Interviewer: The target is an NAD(P)/FAD-dependent oxidoreductase from an unclassified Mesorhizobium, possibly just one domain of it.

Target sequence: MVVIGAGTLGLCSALHLVEQGARVTVLEGQSIASGSSGRSVGVVGSQFTDPFEIMLRVHALRRFRQWESQGLGFNHIGYLRLARTQKQMELFAKSVEIQEEAGLRSRLYRANELTELVPHINPGGLEGGLFGPDNGFLDPHEMCTFLAHSVRTQGGEIR

Starting antibody Fv, with each chain numbered sequentially: VH: EVQLQESGPGLAKPSQTLSLTCSVTGSSITSRYWNWIRKFPGNKLEYMGYIDYDGDTFYNPSLKSQISITRDTSKNHYYLQLNSVTTEDTATYYCARQPHPNVPFNVWGTGTTVTVSS VL: DIVLTQSPASLPVSLGQRATISCRASKSGSGGGKIYVHWYQQKPGQPPKPLIYLTSVLKSGVPARFSGSGSGTDFTLNIHPVEEEDAATYYCQHYEGNLWTFGGGTKLEIK

Computed backbone of the complex, before any changes:
């Protein structure tokens, strides 16, 4: 099989196919991660309010944890979203329920508890926040380099 | 699926120490919050205390120093000890799991009834 | 210390009618913080189960005939239409200072 592009999508597709036993050749006209994947900050988190988005991100986070154990650099500093309205707080509460059912950790903070996490925050005008301790950030260029190495070590080819 | 089950003596005498066990399956007690709640005759609920994922405890001040909550992580059990019980400690005792303090107790055991009488 | 007072203690309701259960907090949250309440249903021989949390958020799997509202110190659980299976005791709950406080309970009876 031939995959065109050595960006995040192309390398993820190639790695999946190689893991399924396919012979894969990745074609890239430039360097690995030379497209849009290499020019952005990759936020990896599950702190969303739409049930479909949360479940999609749950699967992604499990895959990133697997890759982290294989050497991918992933910064587990957590991800906090702030709520300014009671409706946002209610949406965060539904997100907590969905994430708990999916086995992810999440924590809901009331406004007067936010200084426990962010000592200098001014909680005025806030209702609370939603924190994902297992969330984090990665460098998309480093991710593409990791994925390219993984494709090659499993018998895939990148040209 | 997370499941909790209480076990205990059913009957105790005044001045004795009451000891209950919560057996947990489907989740490690080294994650989240693990609580004890009791329901008195007349249907009033009382929060008793917790042991958290790090083994730290909190006790309801109304129970003073009668209460102790401990755990055995190798068995995935946590325990309630209530010293110097009286007939007013007759209740149904529940263990319950909580993801964190700002959300409800989402999984409960079935409860175990303890009668304290002479 | 916040005390939660539920009313009424016993609530007889005909099938298909509206049941309204009140939960009143004795004071506002510390530091000017909002009070949020959770609601639980307990049927005979069963443990309590959560219905509504953070005052108005319906728990997954709970029928839409249940709703919660309120602000400040006054909170309400509504059931409409009441069905036979709703016969139970209902509790409100609040968290502050590592302590969970329960209301005294409201027994809903089908007449």
């Amino acid at each position: 099989m031939v995959v065109i592009g050595a960006g995040t999508l192309g390398l993820c597709s190639a790695l999946h196919l190689v893991e399924q036993g396919a012979r894969v050749t990745v074609l890239e006209g430039q360097s690995i991660a030379s497209g849009s994947s290499g020019r952005s900050v990759g936020v990896v988190g599950s702190q969303f309010t739409d049930p479909f988005e949360i479940m999609l991100r749950v699967h992604a986070l499990r895959r990133f944890r697997q890759w982290e154990s294989q050497g991918l650099g992933f910064n587990h500093i957590g991800y906090l979203r702030l709520a300014r309205t009671q409706k946002q707080m209610e949406l965060f509460a539904k997100s907590v329920e969905i994430q708990e059912e999916a086995g992810l950790r999440s924590r809901l903070y009331r406004a007067n508890e936010l200084t426990e996490l962010v000592p200098h925050i001014n909680p005025g005008g806030l209702e609370g926040g939603l924190f994902g301790p297992d969330n984090g950030f990665l460098d998309p260029h480093e991710m593409c380099t990791f994925l390219a190495h993984s494709v090659r070590t499993q018998g895939g080819e990148i040209r | 699926e997370v499941q909790l089950q209480e076990s205990g003596p059913g009957l105790a005498k005044p001045s004795q120490t009451l000891s209950l066990t919560c057996s947990v399956t489907g989740s490690s007690i080294t994650s989240r919050y693990w609580n004890w709640i009791r329901k008195f005759p007349g249907n009033k609920l009382e929060y008793m205390g917790y042991i958290d994922y790090d083994g730290d405890t909190f006790y309801n001040p109304s129970l003073k120093s009668q209460i102790s909550i401990t755990r055995d992580t190798s068995k995935n059990h946590y325990y309630l000890q209530l010293n110097s019980v009286t007939t007013e400690d007759t209740a149904t005792y529940y263990c319950a799991r909580q993801p964190h303090p700002n959300v409800p107790f989402n999984v409960w055991g079935t409860g175990t009834t303890v009668t304290v009488s002479s | 210390d916040i005390v939660l007072t539920q009313s009424p203690a016993s609530l007889p309701v005909s099938l298909g009618q509206r049941a309204t259960i009140s939960c009143r907090a004795s004071k506002s949250g510390s530091g000017g913080g909002k009070i949020y309440v959770h609601w639980y249903q307990q049927k005979p021989g069963q443990p309590p189960k959560p219905l509504i949390y953070l005052t108005s958020v319906l728990k997954s799997g709970v029928p839409a005939r249940f709703s919660g509202s309120g602000s400040g110190t006054d909170f309400t659980l509504n059931i409409h239409p009441v069905e036979e299976e709703d016969a139970a005791t209902y509790y409100c709950q609040h968290y502050e200072g590592n302590l969970w406080t329960f209301g005294g309970g409201t027994k809903l009876e089908i007449k």

Designer: All structures here are modeled, so every effect on binding is a prediction rather than a measurement.

Interviewer: With H: and L: marking the antibody's heavy and light chains, and target residues left unprefixed, would L:S60T bind more weakly than the starting design, or more strongly?

Designer: Probably neither; they are predicted to be roughly equal. In CDR-L2, serine only grazes E97, whereas threonine hydrogen-bonds to K94 and E97. H:Y53 also gains a hydrogen bond to R107. Such bonds may add little where water competes for them. The start remains the running best.

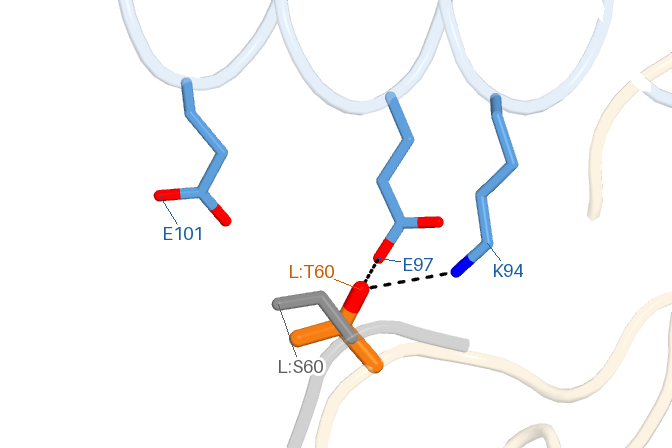
L:S60T beside K94, E97 and E101, with the old side chain in gray, the new one in orange and target residues in blue. These views use one predicted model apiece and draw its polar contacts as dashes; only those that persist from model to model count as bonds in the text.

Interviewer: Is H:Y33D+H:R97V+L:Y36D+L:V57I going to bind worse?

Designer: Yes, worse in the prediction, with no reliable binding arrangement. The mutant gives up H:R97's salt bridge to E100 and the L:Y36 ring that rests on R110 and hydrogen-bonds to E127. It also enlarges L:V57 against E90, A93 and K94, and replaces H:Y33, which skims R107. I can't assign blame among them.

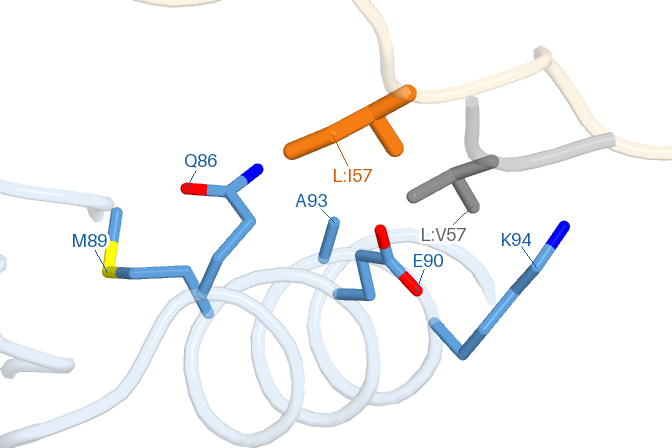
L:V57I with target residues Q86, M89, E90, A93 and K94.

Interviewer: Any binding penalty from L:Y95W?

Designer: None is predicted, and no bonus either. Both rings lie against R110, and this CDR-L3 position keeps its backbone hydrogen bond to that residue. H:N102 loses its close fit with R110, so the bigger ring may simply trade one contact for another.

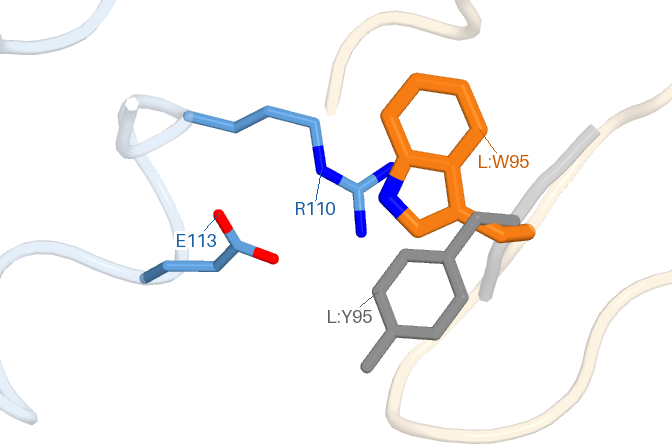
L:Y95W with target residues R110 and E113.

Interviewer: With L:L54R, does the antibody become less sticky toward the target?

Designer: Yes, far less sticky, according to the model. This CDR-L2 leucine makes a hydrophobic contact with L108, and with arginine no dependable complex emerges. A long, charged side chain probably suits that greasy spot poorly, especially with R110 nearby.

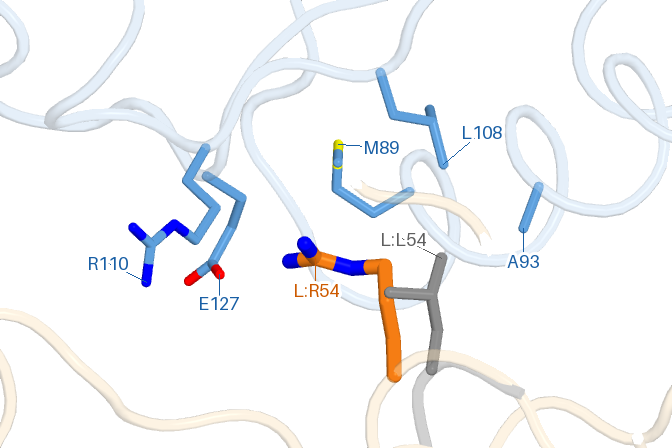
L:L54R with target residues M89, A93, L108, R110 and E127.

Interviewer: Does H:H100D retain less affinity than the running best?

Designer: No, it is expected to retain about the same. In CDR-H3, histidine sits against R107 and L108 and hydrogen-bonds to the L108 backbone. Aspartate does all that and adds a salt bridge to R107. The cost of stripping water from a carboxylate may cancel the gain.

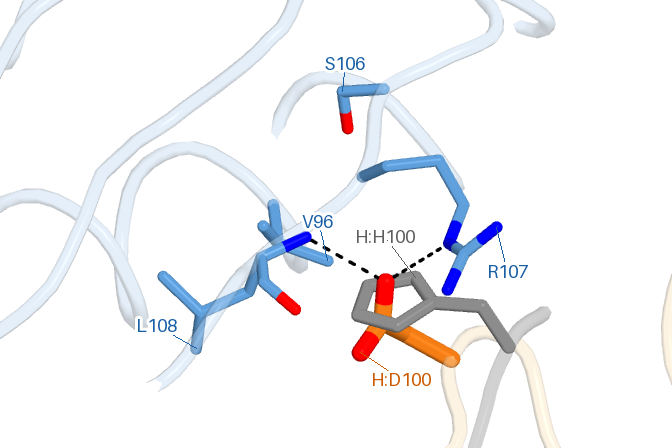
H:H100D with target residues V96, S106, R107 and L108.

Interviewer: We're deciding what to keep. Should H:Y33W+H:N102Y+L:Y36F+L:S56N bind worse than the running best?

Designer: Yes, it is predicted to be far worse, and the model can't place it with confidence. H:N102 hydrogen-bonds to R110, E113 and the L108 backbone, a network that bulky tyrosine may not preserve. L:Y36F removes the hydroxyl that meets E127. The other substitutions alter L:S56's bond to E90 and the light touch of H:Y33 on R107. None is isolated here.

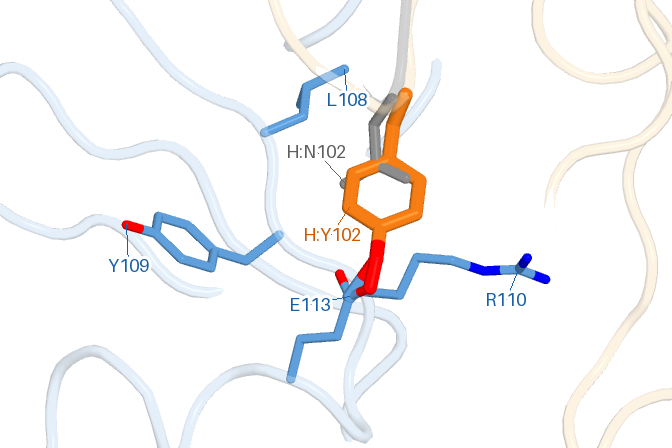
H:N102Y with target residues L108, Y109, R110 and E113.

Interviewer: Would H:R32A+H:H100S+H:N102S+L:V57Y bind more weakly or more strongly?

Designer: More weakly, most likely, and its predicted placement is uncertain. Alanine cannot keep H:R32's salt bridge to E100, and the serines may be too short to reach the L108 backbone. Tyrosine might also crowd A93 where L:V57 fits. Any of these could contribute.

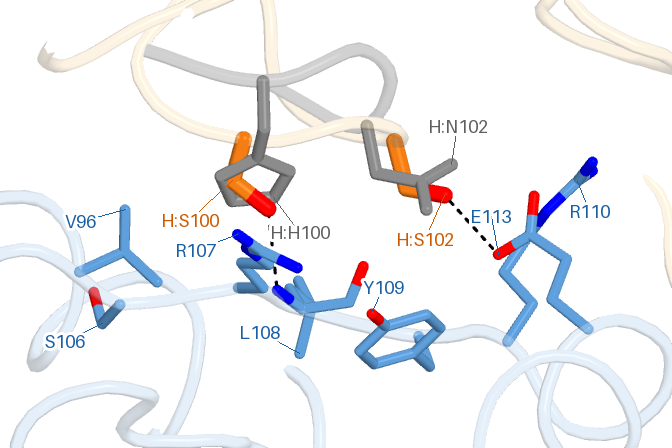
H:N102S and H:H100S along the target stretch from S106 to R110, with V96 and E113.

Interviewer: Is L:Y36S+L:Y53H+L:S60P+L:Y95R going to bind worse?

Designer: Yes, the prediction is worse, without a trustworthy complex to inspect. L:Y36 and L:Y95 both lean on R110, while the framework residue L:Y53 covers and hydrogen-bonds to A93 and E97. All these tyrosines go at once, and proline could reshape CDR-L2 near E97. The result belongs to the combination.

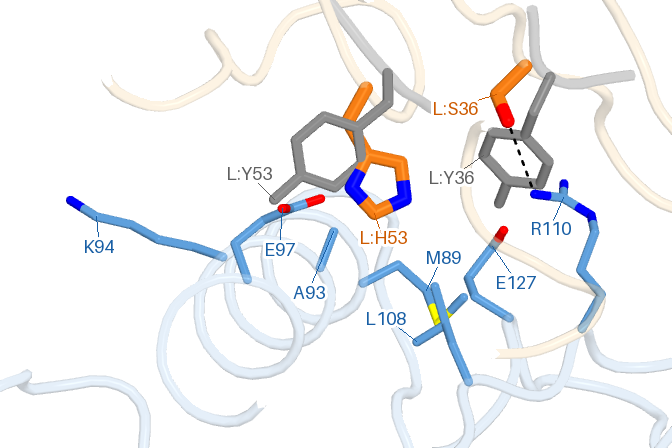
L:Y53H and L:Y36S with target residues including A93, E97, R110 and E127.

Interviewer: Any binding penalty from H:V103K?

Designer: Yes, a large predicted penalty, and no convincing docked structure. This CDR-H3 valine only brushes V96, so lost contacts hardly explain it. Perhaps the valine supports the loop's shape, or there is no room for a long, charged lysine.

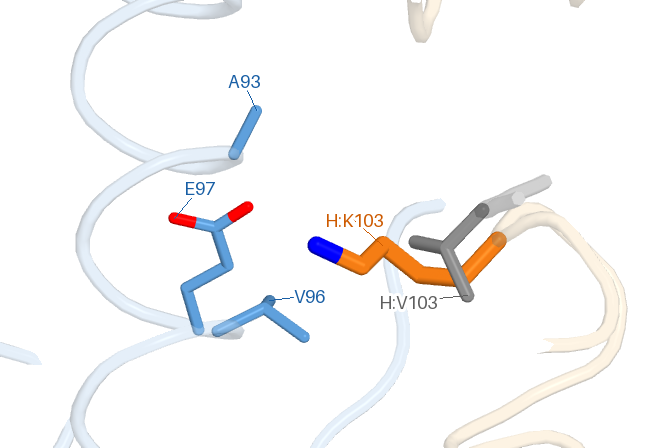
H:V103K with target residues A93, V96 and E97.

Interviewer: With H:H100E, does the antibody become less sticky?

Designer: Yes, it is modeled as less sticky, with no settled position on the target. Histidine's contacts with R107 and L108 are therefore in doubt. Aspartate was tolerated, so negative charge alone isn't the explanation. Glutamate's extra length may put that charge somewhere less suitable.

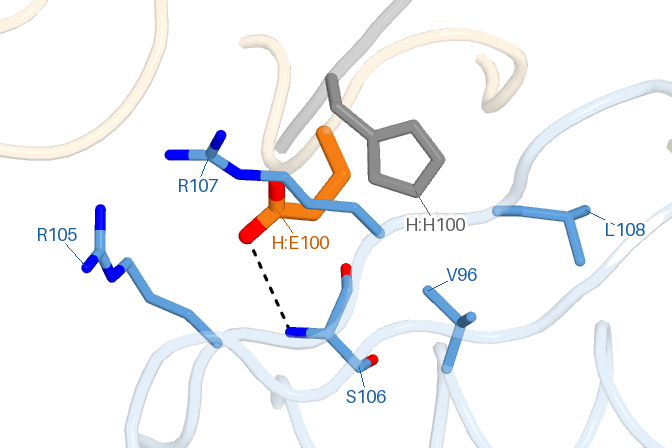
H:H100E with target residues V96, R105, S106, R107 and L108.

Interviewer: Does H:R32K retain less affinity than the running best?

Designer: No, computed affinity is about the same. In CDR-H1, lysine keeps the salt bridge to E100. It gives up arginine's snug fit against E100 and R105 and its hydrogen bond to the L104 backbone, but also avoids the like charge of R105. That suggests the positive charge is what mainly counts.

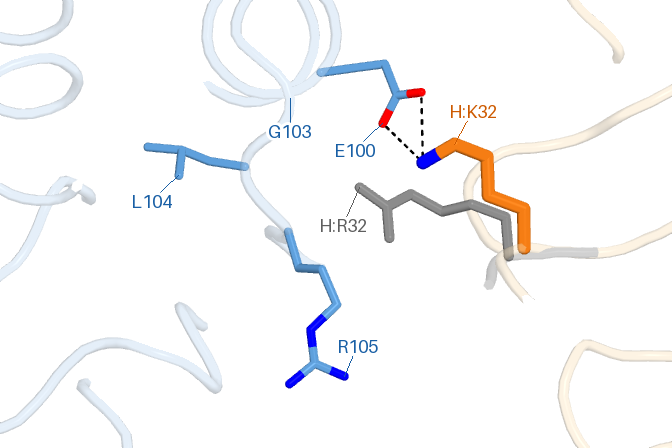
H:R32K with target residues E100, G103, L104 and R105.

Interviewer: Should L:S30Q bind worse than the running best?

Designer: No, the prediction is about the same. Serine and glutamine both make only glancing contact with N112 from CDR-L1, so the extra length finds no new partner. The running best is still the starting design.

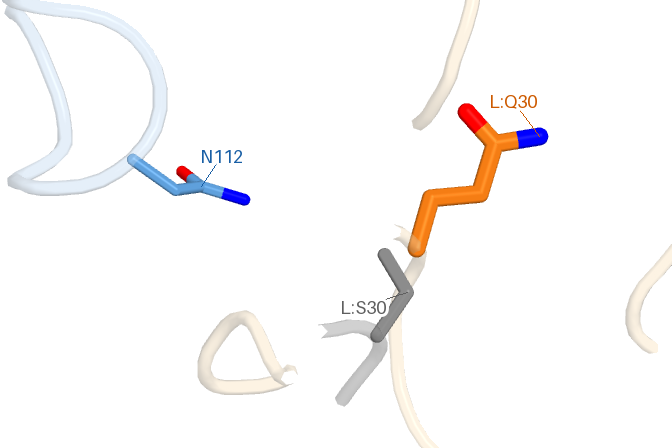
L:S30Q with target residue N112.

Interviewer: Would H:P101R bind more weakly or more strongly?

Designer: More strongly, the model says. Proline scarcely reaches R107, whereas arginine extends from CDR-H3 to form a salt bridge with E116. Its neighbor H:H100 shifts from lying against L108 to Y109, H:Y53 gains a hydrogen bond to R107, and L:Y53 fits less closely against E97. Engaging an unused acidic residue is the likely benefit, though removing proline may also free the loop. This mutant becomes the running best.

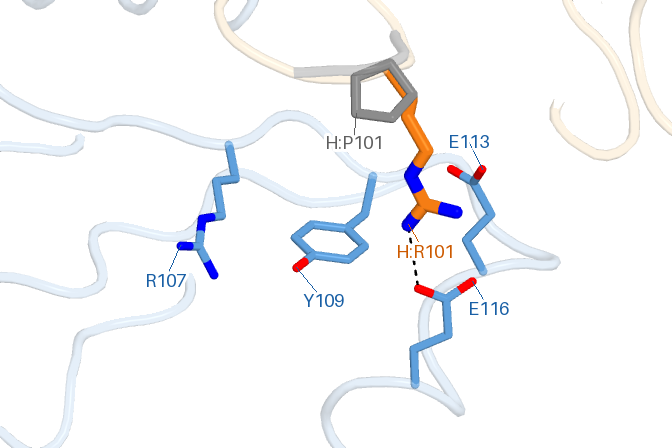
H:P101R with target residues R107, Y109, E113 and E116.

Interviewer: On that background, is L:G33W+L:Y53F+L:S56N+L:Y95R going to bind worse?

Designer: No, it is predicted to bind better, and all these substitutions carry forward. L:G33 had no lasting contact, but tryptophan spreads from CDR-L1 over A111, N112 and P123. L:F53 stays against A93 while losing the hydrogen bond to E97. L:N56 keeps serine's bond to E90 and nestles closer. L:R95 preserves the backbone bond to R110 and adds a salt bridge to E113, despite sitting near R110's positive charge.

Elsewhere, H:H100 regains its fit against L108, L:V57 and L:K59 settle against A93 and E97, H:R32 moves away from R105, and H:Y53 releases R107. The added surface and salt bridge plausibly help, but no substitution can take sole credit. L:S56N and L:Y95R also appeared in poorer mutants, so a combination's outcome need not reflect each member.

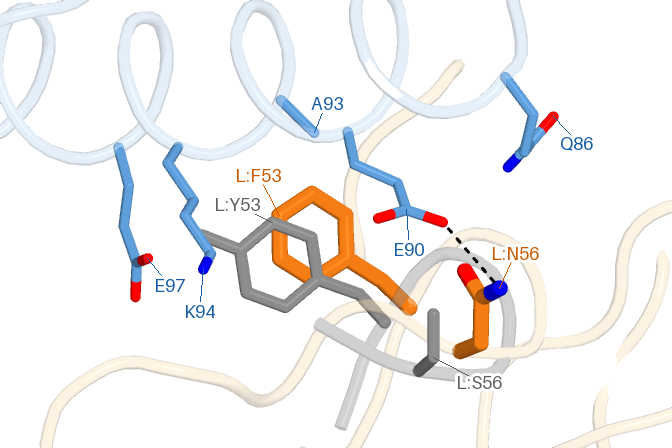
L:Y53F and L:S56N with target residues Q86, E90, A93, K94 and E97.

Interviewer: Any binding penalty from adding H:H100Q?

Designer: None; it's a predicted bonus, and it is kept. Glutamine retains histidine's contact with R107 and hydrogen bond to the L108 backbone, and adds a bond to the S106 backbone. Both this position and L:L54 lose their close fit against L108. Glutamine has glutamate's length, but its neutral amide can donate as well as accept hydrogen bonds. That may explain their different outcomes, although they were modeled on different backgrounds.

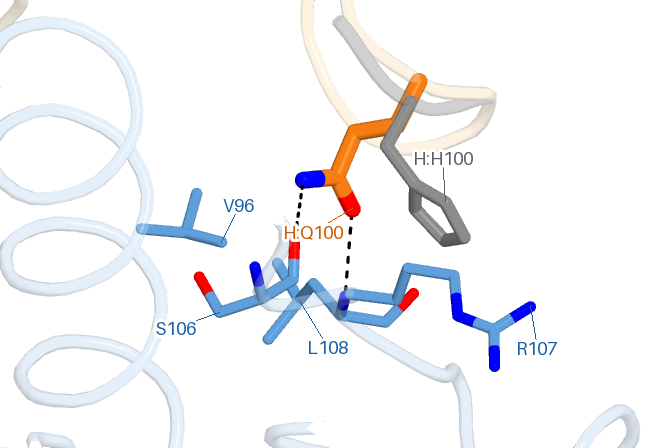
H:H100Q with target residues V96, S106, R107 and L108.

Interviewer: Which design comes out best overall?

Designer: The one carrying H:H100Q+H:P101R+L:G33W+L:Y53F+L:S56N+L:Y95R. It is predicted to bind far better than the start, with moderate confidence in the modeled interface.

Its sequence: VH: EVQLQESGPGLAKPSQTLSLTCSVTGSSITSRYWNWIRKFPGNKLEYMGYIDYDGDTFYNPSLKSQISITRDTSKNHYYLQLNSVTTEDTATYYCARQPQRNVPFNVWGTGTTVTVSS VL: DIVLTQSPASLPVSLGQRATISCRASKSGSGGWKIYVHWYQQKPGQPPKPLIFLTNVLKSGVPARFSGSGSGTDFTLNIHPVEEEDAATYYCQHREGNLWTFGGGTKLEIK

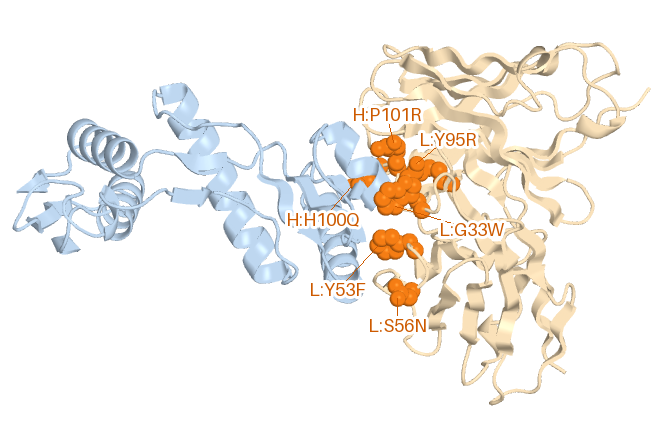
The whole final complex, with the target in pale blue, the antibody in pale orange and side chains that differ from the start as orange spheres.

Interviewer: What does this target want from a binder?

Designer: The predictions favor positive side chains facing its acidic residues: H:R32 or lysine and H:R97 at E100, H:R101 at E116, L:R95 at E113, L:K59 at E97 and L:K34 at E127. Along the backbone from S106 to L108, they favor amides, H:Q100 and H:N102. The best model also has aromatic rings at L:W33 over A111, N112 and P123, L:Y36 against R110 and L:F53 against A93, with L:V57 and L:N56 meeting the helix around E90. Of these preferences, only those at H:32, H:100 and H:101 rest on single substitutions.

Charge seems to help only in the right place, so the predictions argue against arginine at L:54, lysine at H:103 and glutamate at H:100. They also discourage replacing several established contacts together: every mutant that changed L:Y36 or H:N102 fared worse, though neither was changed alone.